The starting design was a helical minibinder of 76 residues that could not be placed with confidence on its target, L-2,4-diaminobutyric acid acetyltransferase. Every structure and binding outcome here came from computation, not experiment.

Target sequence: METKMTGTNGSVDSIVFDKPTVEDGADMWELVKNSTLDLNSSYKYIMMCEFFAETCVVAKENDELVGFVTAFIPPEKQDTVFVWQVGVDTSQRGKGLASRLLNALLERDVCENVLYLEATITPSNEASQALFKKLAQKRETEVTVSECFTEDLFPDDEHEEELTFRIGPFTK

Starting binder sequence: SNYDVEAIVKNMSKEEFQAMIDGMSLEELEVLRAQMVQELYKGFKYGGESEEFYQKMARARMVTKEMKAKREAEQQ

The two are predicted to dock like this:
């Protein structure tokens, strides 16, 4: 056996983080389709890969997409990166992949002057809330929660209000 | 801004739009693309999937493709 299979020491898995290509959009769509996330048309995922690649991250294991984050820096809030979706394949549970994706995003050159990370999250989505709260804890910074979309704004009666989670300010 | 993206999407066919961008310089296309990306950002932030959003996206992709073609032509 030529490999050193020490699962604890140097246990970095074979997951590679990179910018998406336009071809990754279809794979993002497929991952979301097989998840509990809100599925959008494939055009939205392709568009994020084409027009916002600099603020998106893909995670691949053996050239297969196993996770992603899609985000953009609002033109009116250049110190803020807005995260649209974080998707993680169920095969990756327990590896902290969502947190690793967010950290890879914040390390991008385009995020050099980013002080805040924002996302909209429903109150019932406790897993996402915990993810962003843990990011704030690890970065020793704050979480600010505000109402972004109340239930009254949505045409269907069963849509939950959306809360804006704002994490920051980040230090260097 | 030099371009009214909403009017372009509403009032020009894809064929008319292609003819317009065929005549634009790379510098002009960069400005147009940047303005179109701002419109797409608004759709992500505030909107669902509308016909207008898809039309804006389709036109932005046409601009990106034209820019790529022009860059390749200028290299040789």
């Amino acid at each position: 056996m030529e490999t050193k299979m020490t699962g604890t020491n140097g246990s970095v898995d074979s997951i590679v983080f990179d910018k998406p290509t336009v071809e990754d959009g279809a794979d993002m769509w497929e991952l979301v389709k097989n998840s509990t996330l809100d599925l959008n048309s494939s055009y939205k995922y392709i568009m994020m890969c084409e027009f916002f690649a600099e603020t998106c991250v893909v995670a691949k294991e053996n050239d297969e997409l196993v996770g992603f984050v899609t985000a953009f820096i609002p033109p009116e809030k250049q110190d803020t990166v807005f995260v649209w979706q974080v998707g993680v394949d169920t095969s990756q549970r327990g590896k902290g992949l969502a947190s690793r994706l967010l950290n890879a995003l914040l390390e991008r050159d385009v995020c050099e002057n980013v002080l805040y990370l924002e996302a909209t999250i429903t109150p019932s989505n406790e897993a996402s809330q915990a993810l962003f709260k843990k990011l704030a804890q690890k970065r020793e910074t704050e979480v600010t929660v505000s109402e972004c979309f109340t239930e009254d704004l949505f045409p269907d009666d069963e849509h939950e209000e959306e809360l804006t989670f704002r994490i920051g300010p980040f230090t260097k | 801004s030099n371009y009214d993206v909403e009017a372009i999407v509403k009032n020009m066919s894809k064929e008319e739009f292609q003819a317009m961008i065929d005549g634009m310089s790379l510098e002009e296309l960069e400005v147009l693309r940047a303005q179109m990306v701002q419109e797409l950002y608004k759709g992500f932030k505030y909107g669902g999937e509308s016909e207008e959003f898809y039309q804006k996206m389709a036109r932005a992709r046409m601009v990106t493709k034209e820019m790529k073609a022009k860059r390749e032509a200028e290299q040789q």

The A60M substitution, in binder helix 4, reduced predicted binding. Neither alanine nor the longer methionine gave a reliable pose, so contacts could not explain the difference. The starting design remained the template, the best design so far and the parent of the next variant.

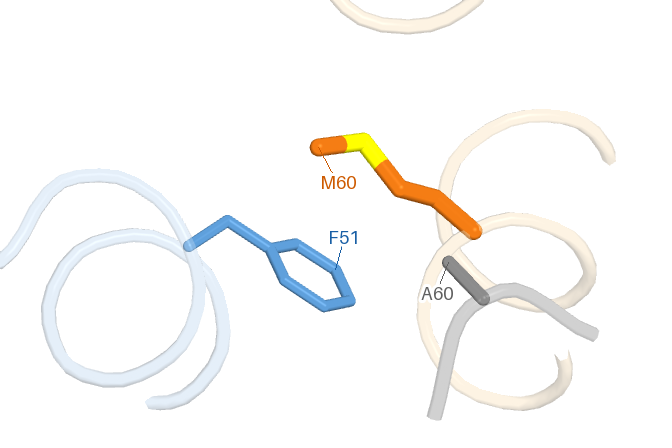
A60M beside target Phe51, with the old side chain gray, the new one orange and the target residue blue. Dashes in these pictures mark polar contacts in a single prediction; a bond that most other predictions lack is treated as absent in the text.

With M57F+T64S, both in helix 4, computed binding went up. The binder now had a defined pose, in which Phe57 lay against target Tyr43, Ile46, Met47 and Phe51, while Ser64 only grazed target Glu50 and Phe51. An aromatic ring plausibly suited this hydrophobic helical surface, although the two substitutions were made together and shared the credit. This variant became the template.

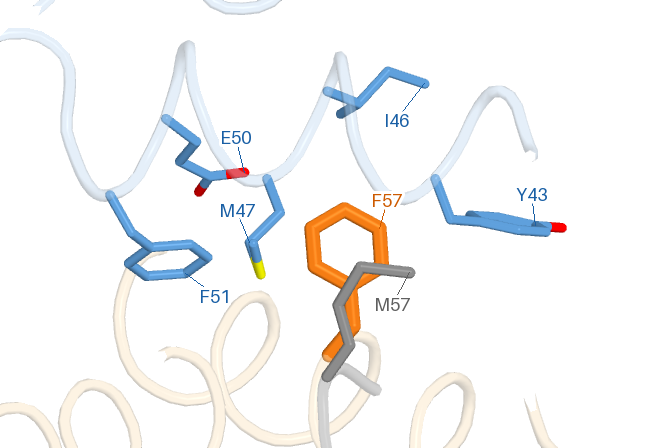
M57F among target Tyr43, Ile46, Met47, Glu50 and Phe51.

K45M, in helix 3, made a far better predicted binder. Lys45 had formed a salt bridge with target Glu76, whereas Met45 rested on Phe72 and Phe82 in the target's strands. Binder Tyr41 also gained packing against target Glu76. Covering aromatic rings with a flexible, nonpolar side chain was probably worth more than the charge pair, and Met45 was carried forward.

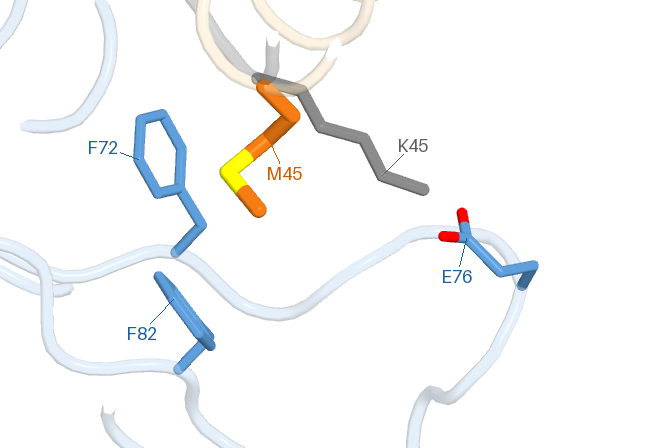
K45M with target Phe72, Glu76 and Phe82.

Computed binding went down sharply with F57M+K70E. Back as methionine, binder residue 57 still reached target Tyr43 and Met47 but lost Ile46 and Phe51. Position 70, further along helix 4, made no lasting contact in either form. The missing ring was therefore the likelier cause, though an effect of the charge reversal could not be excluded.

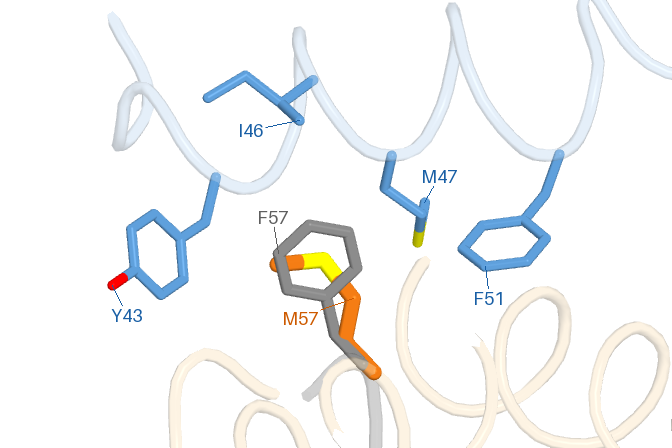
F57M against target Tyr43, Ile46, Met47 and Phe51.

E49Q+A60W was computed to be strongly unfavorable. In the template, Glu49 in the binder's loop hydrogen-bonded to target Ser41 and leaned on target Lys44, while Ala60 touched target Phe51. The variant had no dependable pose. Tryptophan may have been too bulky for position 60, in keeping with the earlier methionine result, but it was not tested alone.

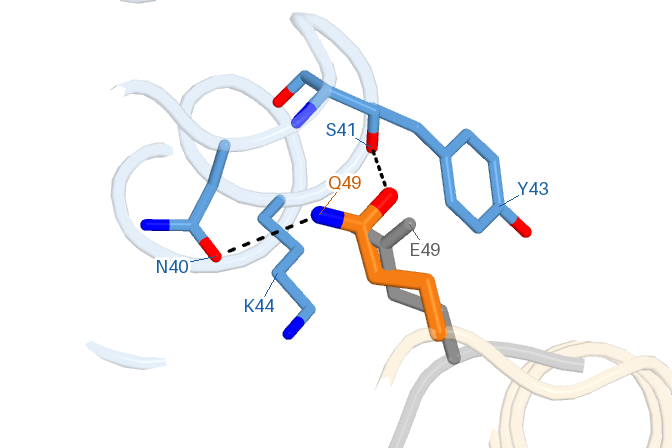
E49Q near target Asn40, Ser41, Tyr43 and Lys44.

Predicted binding was greatly reduced by Y41H+Y46H in helix 3. Tyr41 had spread over target Phe52, Phe72, Pro74, Pro75 and Glu76, and both tyrosines had hydrogen-bonded to that glutamate. His41 kept only target Phe72 and the prolines, and His46 had no stable partner. The shorter histidines apparently lacked the reach of tyrosine's ring and hydroxyl.

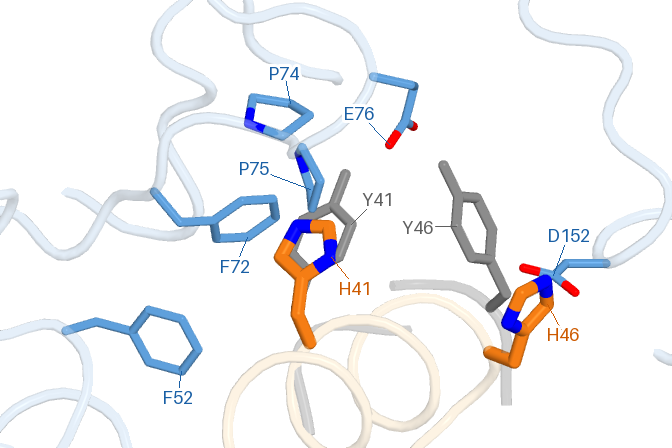
Y41H+Y46H with target Phe52, Phe72, Pro74, Pro75 and Glu76.

The Y54K variant was expected to be a weaker binder. Lysine still met target Tyr43 from helix 4, and the binder's loop gained backbone hydrogen bonds to target Tyr43 and Lys44, plus a salt bridge to the latter. However, binder Tyr41 lost its packing on target Glu76, Tyr46 lost its hydrogen bond there, and Met45 left target Phe82. The new polar contacts seemingly did not repay those losses along helix 3.

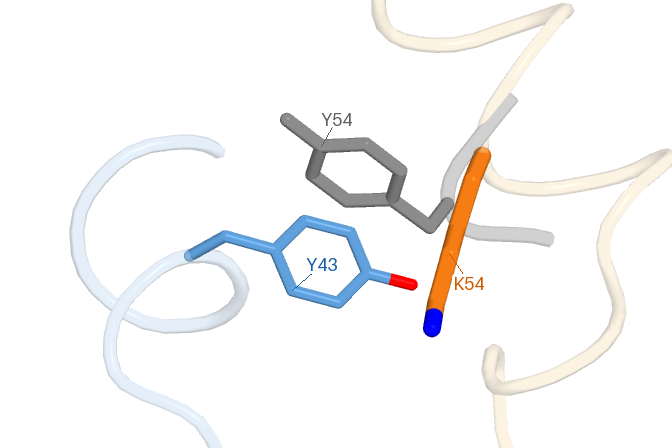
Y54K beside target Tyr43.

F44V, in helix 3, gave a much poorer predicted binder. Phe44 had nestled among target Lys44, Met48, Phe72 and Trp84. Valine kept target Met48 and Trp84 and added Met47, but lost the other two. The Tyr41 packing and Tyr46 hydrogen bond to target Glu76 also disappeared, suggesting that a large ring here helped seat the neighboring binder residues.

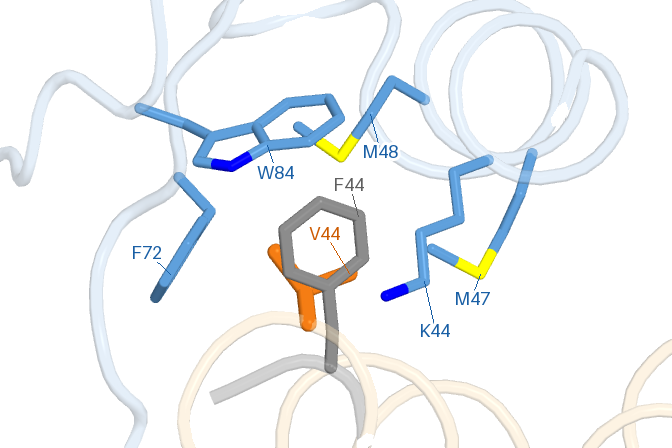
F44V among target Lys44, Met47, Met48, Phe72 and Trp84.

F53A+R61V, both in helix 4, left predicted binding essentially unchanged. Phe53 had contacted target Tyr43 and Met47, while alanine merely brushed the tyrosine. Val61 retained target Phe51 but gave up arginine's packing and salt bridge with target Glu50. Meanwhile, binder Glu49 traded packing on target Lys44 for a salt bridge. Either the lost contacts mattered little or opposing effects cancelled, and the template was kept.

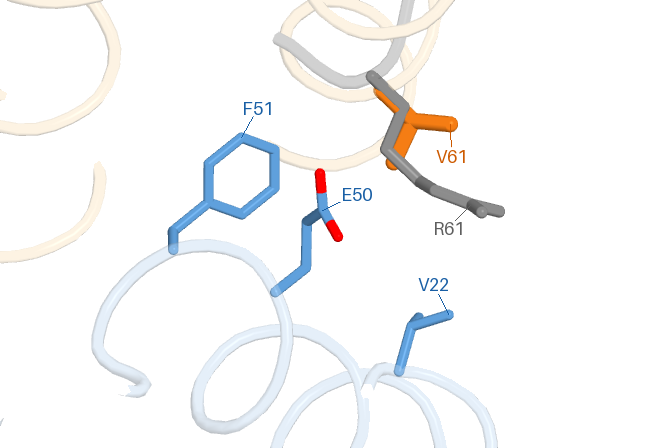
R61V near target Val22, Glu50 and Phe51.

For E49Y+R61L, computed binding went down steeply. Tyr49 lost the glutamate's contacts with target Ser41 and Lys44. Leu61 still lay against target Glu50 and Phe51, with binder Arg33 taking over the salt bridge, and Tyr41 ceased to pack on target Glu76. A bulky ring may have suited the binder's loop poorly, but the paired substitutions left the cause uncertain.

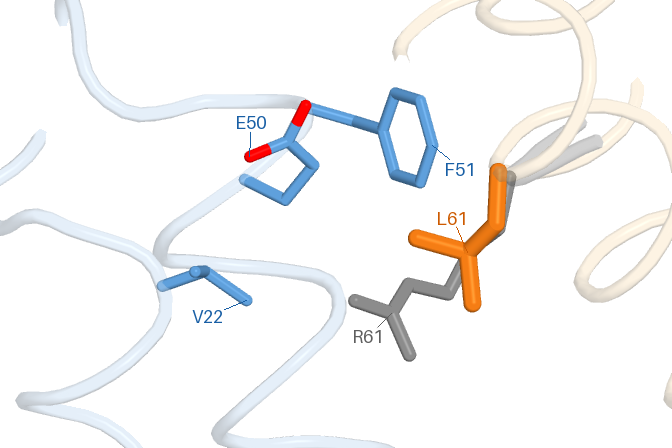
R61L near target Val22, Glu50 and Phe51.

M45F+F53V was expected to be a far weaker binder. Phe45 touched target Phe72 but missed Phe82, and Val53 touched target Tyr43 but missed Met47. Because an earlier pair had tolerated alanine at binder position 53, suspicion fell mainly on position 45, where a rigid ring may have been unable to follow methionine's path.

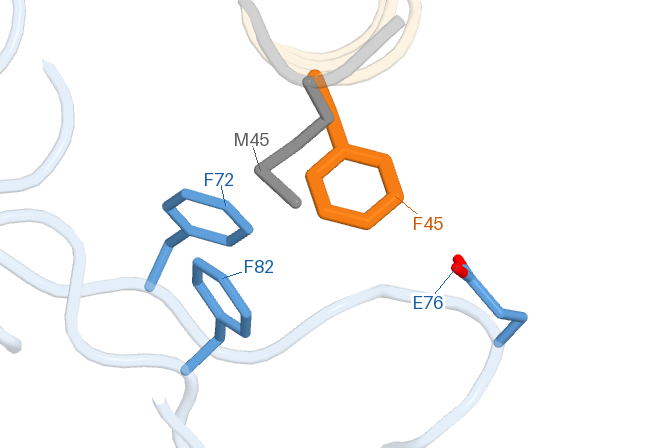
M45F with target Phe72, Glu76 and Phe82.

L40M, in helix 3, was computed to be highly unfavorable. Leu40 had sat against target Met47 and Phe51, and with methionine the binder could no longer be placed reliably. Both side chains are hydrophobic and similar in size, so leucine's branched shape was probably what mattered.

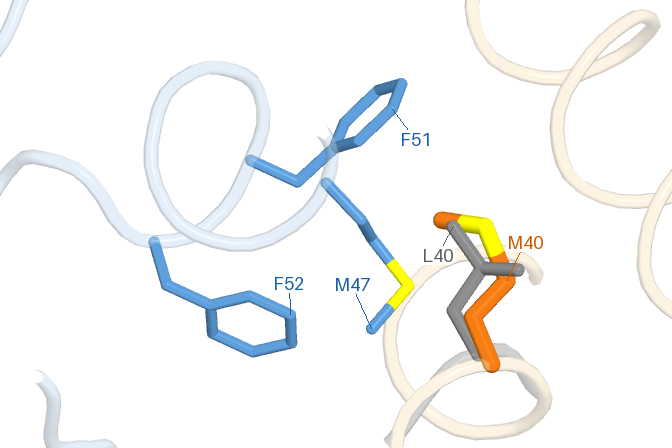
L40M against target Met47, Phe51 and Phe52.

Predicted binding stayed about the same with E49S, which was not adopted. Serine dropped the loop's contacts with target Ser41 and Lys44. Binder Tyr41, Phe44 and Met45 also lost packing on target Glu76, Met48 and Phe72, respectively. These losses did not explain the neutral outcome, which suggested that Glu49 was dispensable.

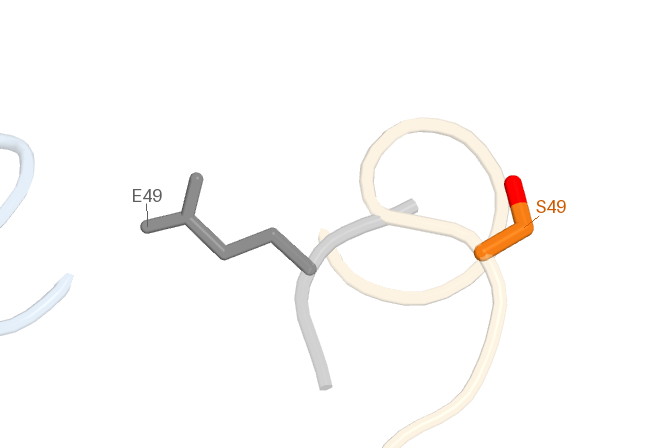
E49S, with the old binder laid onto the new pose and no target residue close enough to draw.

Y41E+S64R greatly reduced predicted binding. The template's Tyr41 had covered a broad patch and Ser64 had skimmed target Glu50 and Phe51, but the variant had no trustworthy pose. Removing the ring and putting a negative charge near target Glu76 was a plausible cause, though the large Arg64 could also have contributed.

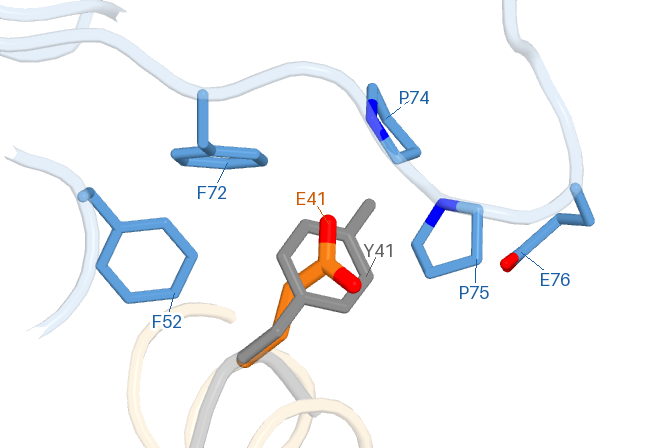
Y41E with target Phe52, Phe72, Pro74, Pro75 and Glu76.

Y41Q+F57I produced a far poorer predicted binder. Gln41 kept target Phe52, Phe72 and Pro75 but lost Pro74 and Glu76, and binder Tyr46 lost its hydrogen bond too. Ile57, like methionine before it, failed to reach target Ile46 and Phe51. The binder's loop exchanged its old contacts for a backbone hydrogen bond and a salt bridge to target Lys44, and Tyr54 gained target Ser41. These gains apparently could not replace two aromatic rings.

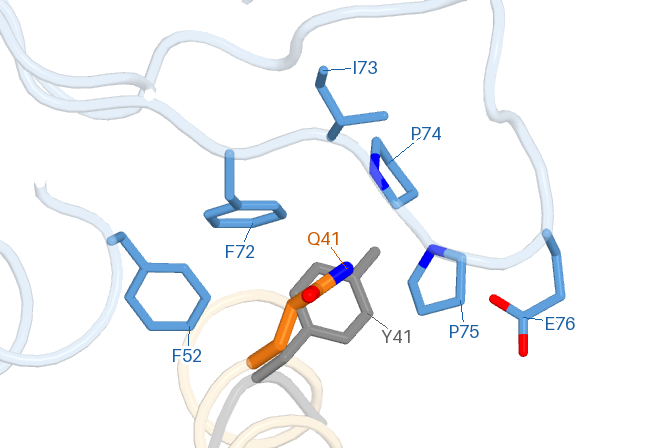
Y41Q with target Phe52 and the stretch from Phe72 to Glu76.

R61M, in helix 4, improved predicted binding. Methionine preserved arginine's packing on target Glu50 and Phe51 without the salt bridge. No new contact accounted for the gain, but a neutral chain may have covered this surface without the cost of stripping water from a charge. The variant became the template.

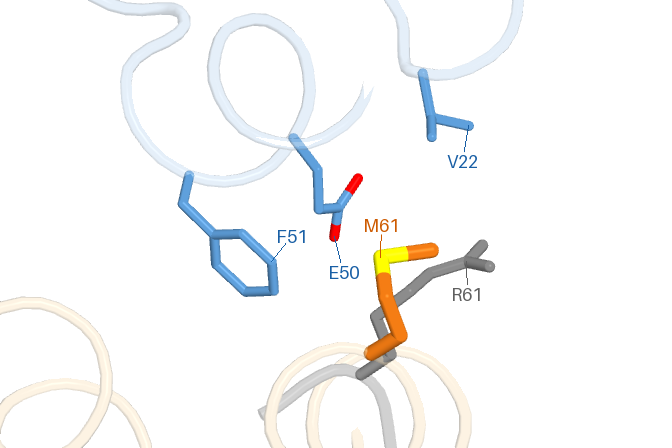
R61M near target Val22, Glu50 and Phe51.

With R33H, in helix 3, computed binding held roughly level. Histidine stayed against target Phe51 but lost arginine's hydrogen bond to the backbone of target Glu50, implying that this bond contributed little. The template retained Arg33.

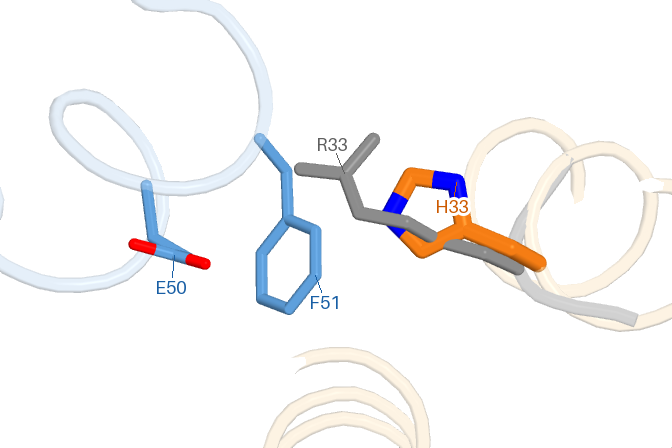
R33H beside target Glu50 and Phe51.

The best design overall carried K45M+M57F+R61M+T64S. It was a far better predicted binder than the start, with a confidently modelled interface formed by helices 3 and 4 and the loop between them.

Final binder sequence: SNYDVEAIVKNMSKEEFQAMIDGMSLEELEVLRAQMVQELYKGFMYGGESEEFYQKFARAMMVSKEMKAKREAEQQ

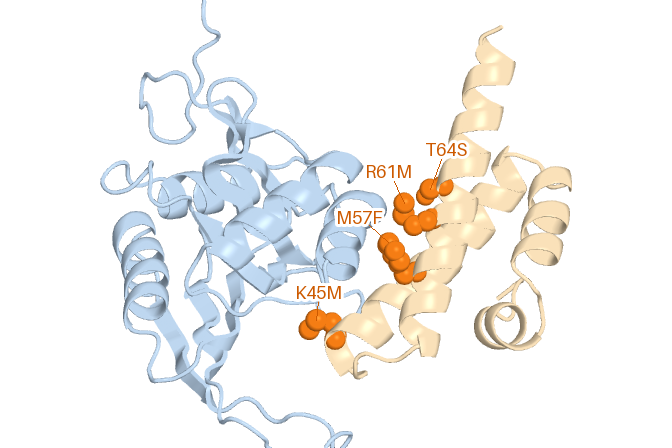
The final complex, with the target pale blue, the binder pale orange and the side chains that differ from the start as orange spheres.

Against this target, the predictions favored closely fitted hydrophobic side chains. On binder helix 3, that meant branched Leu40 against target Met47, Phe51 and Phe52, aromatic Phe44 against target Met48, Phe72 and Trp84, and flexible Met45 across target Phe72 and Phe82. Tyr41 covered target Phe52, Phe72, Pro74 and Pro75, and joined Tyr46 in hydrogen-bonding to target Glu76. On helix 4, they favored Phe57 spanning target Tyr43, Ile46, Met47 and Phe51, tyrosine over lysine at 54, methionine over arginine at 61, and probably a small residue at 60.

Binder positions 33 and 49 tolerated histidine and serine, respectively, and the salt bridges from 45 and 61 were worth trading for methionine. The changes to avoid, by these predictions, were shrinking the rings at 41, 44 and 57, adding bulk at 60, and exchanging a well-fitted hydrophobic side chain such as Leu40 for one of a different shape.